# Mutating a nanobody against a TfoX N-terminal domain-containing protein

The target is a TfoX N-terminal domain-containing protein from Bacteroidota.

Target sequence: MEYSEALKKYEELVAHFPAIQRKGKANPYTSLNGHMFSFLDKEARLSLRFSDEGQKEFMEKHNAPLSIQYGSVMRGYAVVPLDLQKDIEALKPYFAQSVAFISSLKPKPTTKKK

Starting nanobody, numbered sequentially along the chain: QVQLQESGGGSVQAGGSLRLSCVASGSINSTFLMDWYRQAPGKQRELVAGIFIEPLAFYGDFVKGRFTISRDNAKNTVYLQMDSLKPEDTAVYYCAARNIKHFSSPGTYWGHGTQVTVSS

Every structure and binding outcome here is a computed prediction, and nothing has been measured.

## Round 1: F58Y, I100G, K101R

Together, F58Y, I100G and K101R are predicted to be strongly unfavorable for binding, so the starting design remains the current lead. In CDR2, Tyr58 preserves the packing against target Phe17 and Ala96. In CDR3, Gly100 gives up isoleucine's hold on target Ala100 and Phe101, along with a backbone hydrogen bond to Gln97. Arg101 lacks lysine's backbone bonds to target Ser51 and Gly54, and nearby loop residues lose bonds too, suggesting that flexible glycine unsettles the loop.

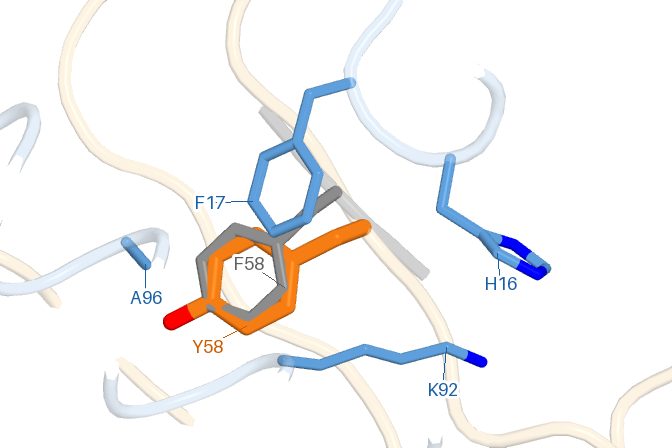
F58Y beside target Phe17, Lys92 and Ala96, with the old side chain gray, the new one orange and target residues blue. Here and below, any dashes link polar atoms that lie close in one sampled model; the text goes by what most predictions agree on, which may be fewer bonds.

## Round 2: R98N, K101R, F103T

R98N, K101R and F103T amount to a large predicted loss for binding. In the current lead, Arg98 hydrogen-bonds to target Pro93 and Gln97, while Phe103 nestles among target Phe50, Phe58 and Tyr94. The variant cannot be placed reliably, but its shorter polar replacements probably leave those surfaces uncovered.

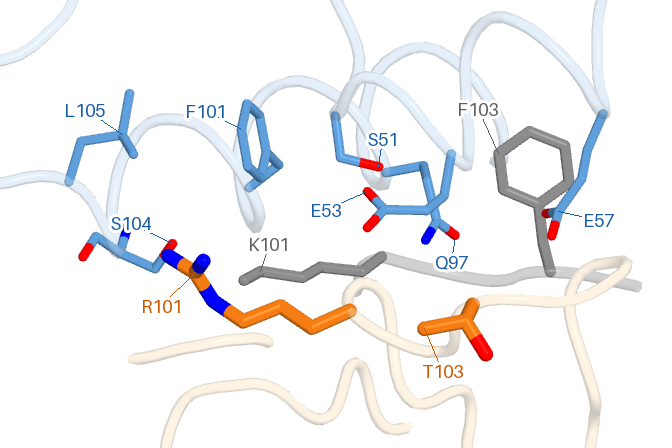
F103T and K101R overlaid on the earlier pose, near target Ser51, Glu53 and Glu57.

## Round 3: F52K, R98G, I100G

Predicted affinity for the F52K, R98G and I100G variant drops sharply, and no dependable pose emerges. Lysine brings a charge to where binder Phe52 lies against target Ala100 and Ser103. The glycines remove side chains that touch the same target helix and may also loosen CDR3.

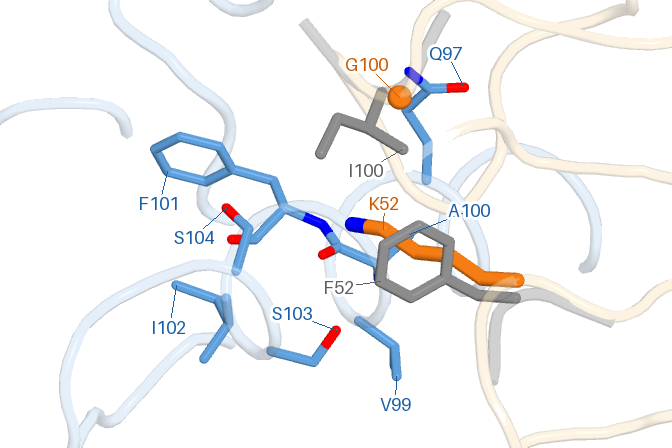
I100G and F52K overlaid on the earlier pose, near target Ala100, Phe101 and Ser103.

## Round 4: F58I, R98F, S104V

As a result of F58I, R98F and S104V, much of the predicted affinity is lost. The pose is uncertain, so chemistry offers only clues. Isoleucine removes the binder ring that meets target Phe17, and phenylalanine cannot reproduce Arg98's side-chain hydrogen bonds to the target.

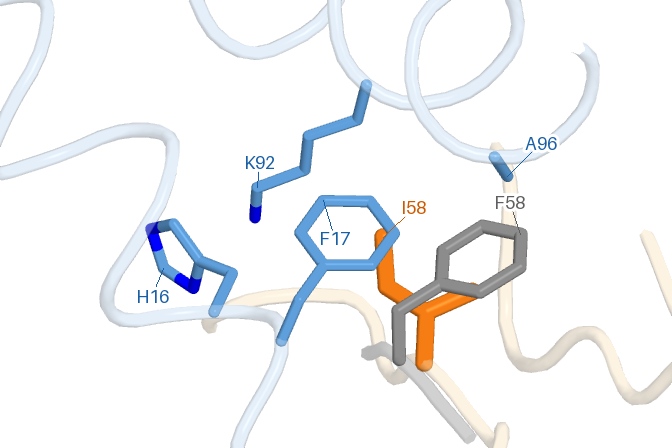
F58I beside target Phe17 and Ala96.

## Round 5: F52I, A57T, K101R

With F52I, A57T and K101R, the nanobody is predicted to rank above the current lead as a binder, and all three mutations carry forward. Arg101 keeps lysine's backbone bonds and trades contact with target Phe101 for a salt bridge to Glu53. Ile52 leaves target Ser103 and covers Ala96, Val99 and Ala100, a nonpolar patch suited to its branched side chain. Thr57, like alanine before it, only grazes the target. K101R also appears in two failed variants, so any benefit seems to depend on its company.

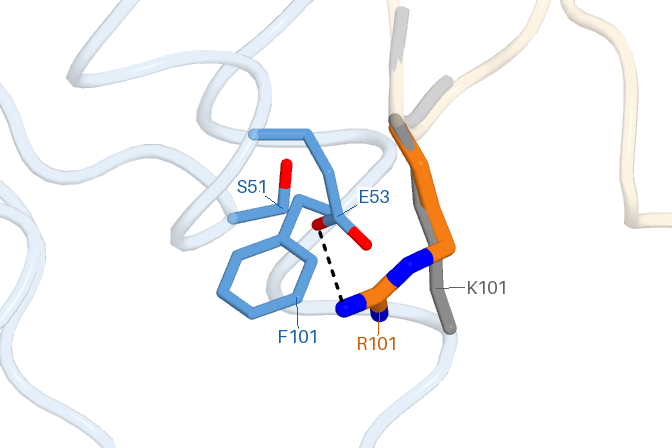
K101R beside target Ser51, Glu53 and Phe101.

## Round 6: T31I, I100G, S105E

Put simply, T31I, I100G and S105E are expected to make this binder stick far less tightly. The modelled complex is unreliable. Binder Thr31 and Ser105 have no consistent contacts to lose, which makes the removal of Ile100 from beside target Ala100 the likeliest cause.

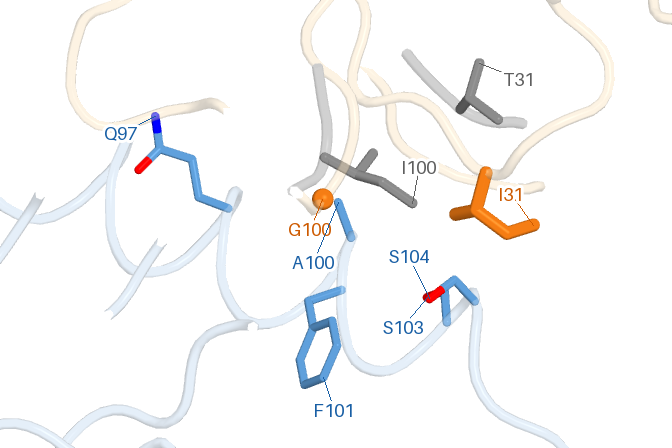
I100G and T31I with target Gln97, Ala100 and Phe101.

## Round 7: L33H, F58L, I100N

L33H, F58L and I100N are computed to be highly unfavorable for binding, leaving no trustworthy pose. Binder Leu33, in CDR1, rests on target Ala96 and Ala100, and binder Ile100 also meets the latter. Those methyl groups probably offer little to polar replacements, while Leu58 gives up the aromatic pairing with target Phe17.

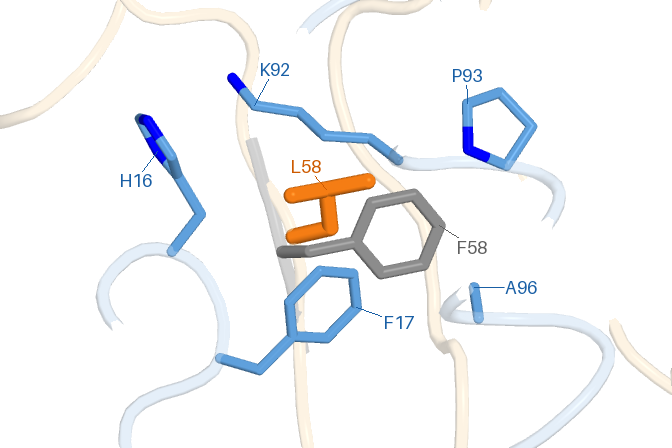
F58L overlaid on the earlier pose, near target Phe17 and Ala96.

## Round 8: T57L, F58I, R98T

T57L, F58I and R98T are a heavy loss for predicted binding. Where this variant sits is unclear. Binder Thr57 is peripheral, so suspicion falls on losing the ring beside target Phe17 and arginine's long reach to target Pro93.

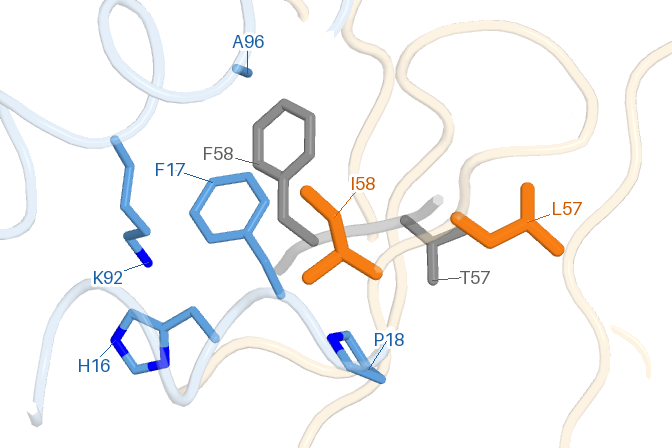
F58I and T57L beside target His16, Phe17 and Pro18.

## Round 9: Y59K, N99D, F103I

Predicted affinity for the Y59K, N99D and F103I variant falls steeply. Yet Lys59 and Asp99 retain the backbone bonds to target Lys92 and Gln97, and Ile103 touches the same residues as phenylalanine. Elsewhere, binder Arg101 loses its salt bridge while binder Asp61 gains one. The contacts do not readily explain so large a drop.

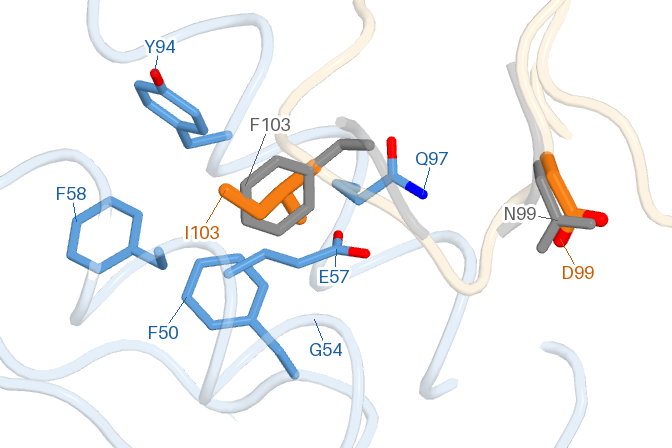
F103I and N99D with target Phe50, Phe58, Tyr94 and Gln97.

## Round 10: L33I, F58L, N99F

As a result of L33I, F58L and N99F, a great deal of modelled affinity is lost, and the pose becomes doubtful. The ring facing target Phe17 is gone again. Ile33 may also fit the target's alanines less well, and bulky Phe99 could disturb the backbone bond to target Gln97.

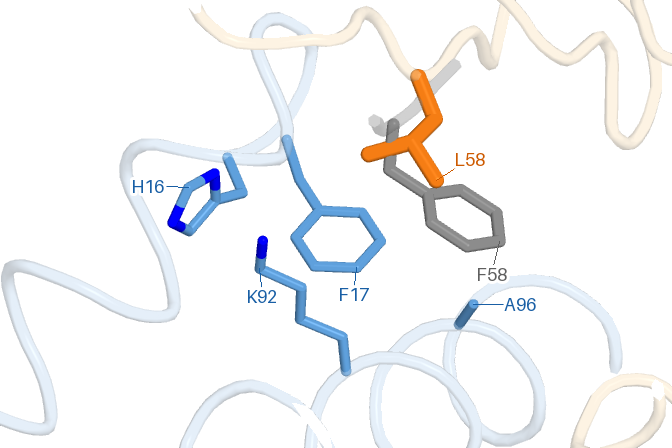
F58L beside target Phe17, Lys92 and Ala96.

## Round 11: F32R, L56I, F58Y

With F32R, L56I and F58Y, the design is expected to outrank the current lead as a binder, and it takes over with all three mutations. Where Phe32 has no stable contact, Arg32 hydrogen-bonds to the side chain and backbone of target Ser103 and leans on target Ser104, a good match for this polar spot. Ile56 keeps leucine's contact with target Val99 and adds Ala19 and Leu32. Tyr58 maintains the ring against target Phe17 and Ala96, and binder Asp61 gains a salt bridge to target Lys92. No single mutation can claim the gain.

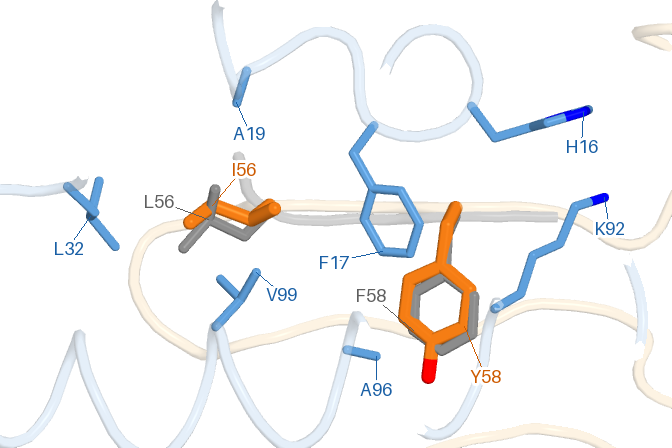
L56I and F58Y with target Phe17, Ala19, Leu32, Ala96 and Val99.

## Round 12: Y58D, I100T, S104A

In short, Y58D, I100T and S104A are predicted to make the binder hold on much more weakly. No convincing pose is found. Asp58 would put a charge against target Phe17 and Ala96, and Thr100 offers less nonpolar surface to target Ala100 and Phe101. Binder Ser104 only brushes target Glu57, so its replacement probably matters less.

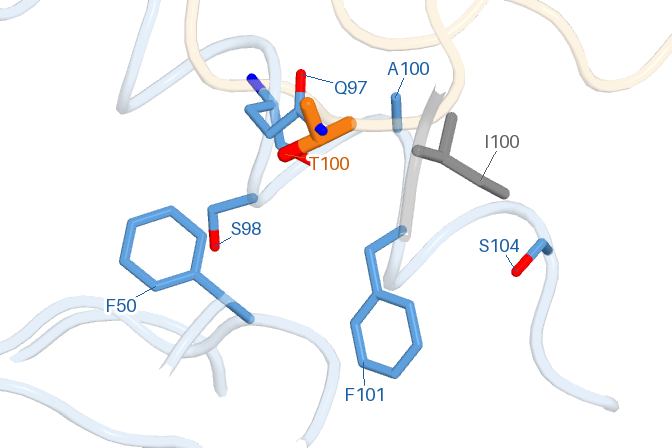
I100T overlaid on the earlier pose, near target Gln97, Ala100 and Phe101.

## Round 13: R32Q, R98S, I100A

R32Q, R98S and I100A are unfavorable for predicted binding. Gln32 loses the hydrogen bonds to target Ser103, and Ser98 no longer reaches target Pro93. The new alanine still touches target Ala100 but loses Phe101 and the bond to Gln97. All three side chains appear too short for their jobs.

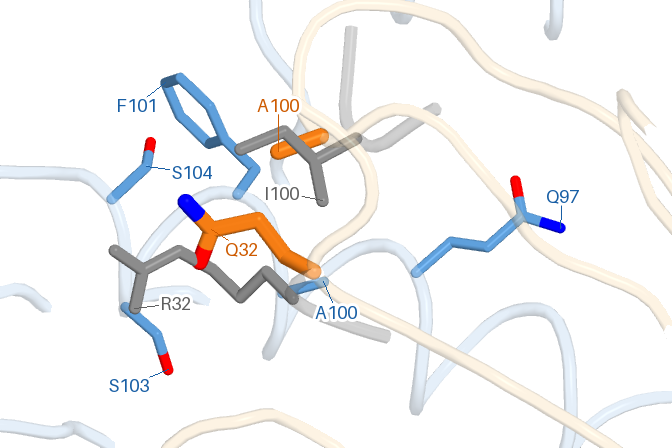
I100A and R32Q with target Ala100, Phe101, Ser103 and Ser104.

## Round 14: T57N, Y58E, H102Y

T57N, Y58E and H102Y are a major computed loss for binding, with no reliable placement on the target. Glu58 swaps a ring for a charge beside target Phe17, probably a poor trade. The larger Tyr102 may also disrupt histidine's hydrogen bond to target Glu57.

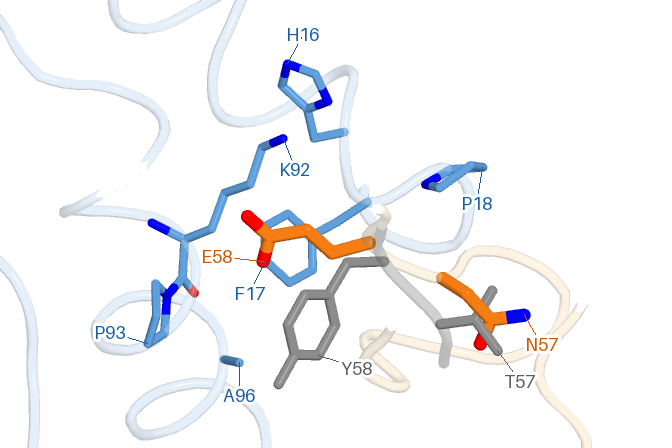
Y58E and T57N overlaid on the earlier pose, near target His16, Phe17 and Pro18.

## Round 15: Y58W, R101Y, F103T

Predicted affinity for the Y58W, R101Y and F103T variant goes down. Trp58 still meets target Phe17 and Ala96, but Tyr101 forfeits the salt bridge to target Glu53. Thr103 adds hydrogen bonds to the target backbone while losing packing against target Phe58, Tyr94 and Gln97. Those polar gains apparently fail to compensate.

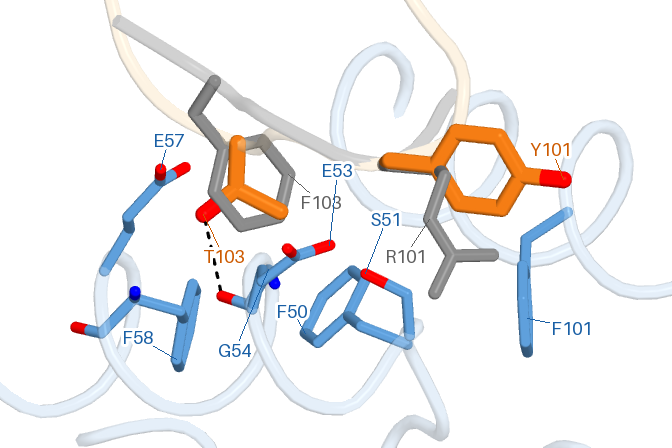
F103T and R101Y with target Phe50, Glu53, Gly54 and Phe58.

## Round 16: R32Y, R101H, F103L

As a result of R32Y, R101H and F103L, predicted affinity is lost. Tyr32 drops arginine's bonds to target Ser103, and His101 keeps the backbone bonds but lacks the bridge to target Glu53. Leu103 retains phenylalanine's partners, so the missing arginines are the more visible explanation.

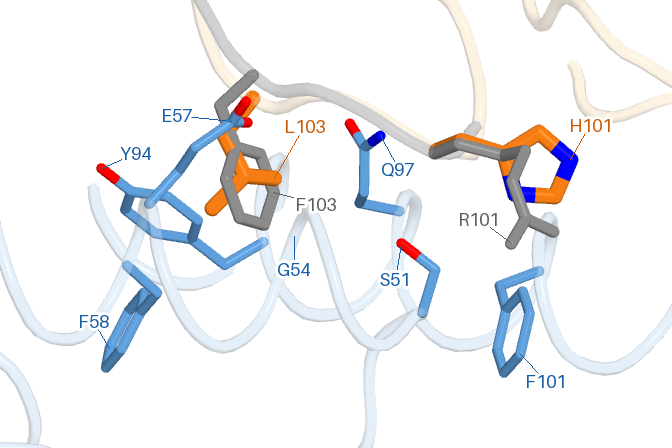
F103L and R101H with target Ser51, Glu57, Phe58 and Tyr94.

## Round 17: L33V, I52K, R98Y

With L33V, I52K and R98Y, the binder is predicted to rank far below the current lead, and its pose is unresolved. Lys52 would bring a charge onto target Ala96, Val99 and Ala100, while the shorter Val33 may fall short of that patch. Tyr98 is unlikely to mimic arginine's bond to target Pro93.

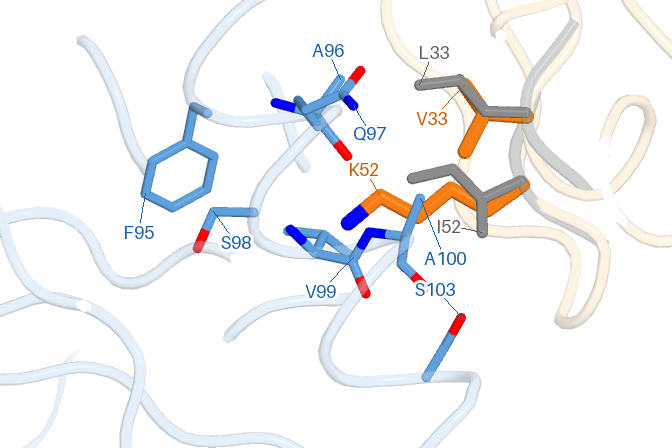
I52K and L33V overlaid on the earlier pose, near target Ala96, Val99 and Ala100.

## The design with F32R, F52I, L56I, A57T, F58Y and K101R

The best design combines the mutations from rounds 5 and 11. It is predicted to bind far better than the starting nanobody, with a confidently modelled interface.

Final sequence: QVQLQESGGGSVQAGGSLRLSCVASGSINSTRLMDWYRQAPGKQRELVAGIIIEPITYYGDFVKGRFTISRDNAKNTVYLQMDSLKPEDTAVYYCAARNIRHFSSPGTYWGHGTQVTVSS

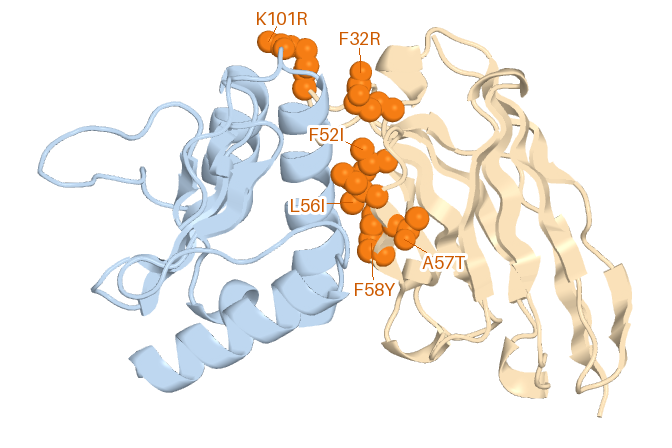
The final complex, with the target pale blue, the binder pale orange and the mutated side chains as orange spheres.

## What this target wants

The predictions favor nonpolar side chains along the target helix carrying Ala96, Val99, Ala100 and Phe101, supplied by binder Leu33, Ile52, Ile56 and Ile100. They also favor an aromatic ring at binder position 58 against target Phe17, and binder Phe103 among target Phe50, Phe58 and Tyr94.

Around this core, arginines at binder positions 32, 98 and 101 reach target Ser103, the Pro93 backbone and Glu53, respectively. CDR3 adds backbone hydrogen bonds to target Ser51, Gly54, Glu57 and Gln97.

Because the mutations come in groups, each preference is an inference. Still, the predictions argue against glycine or polar residues at binder position 100, lysine at 52, aliphatic or acidic residues at 58, smaller side chains at 103, and giving up those arginines.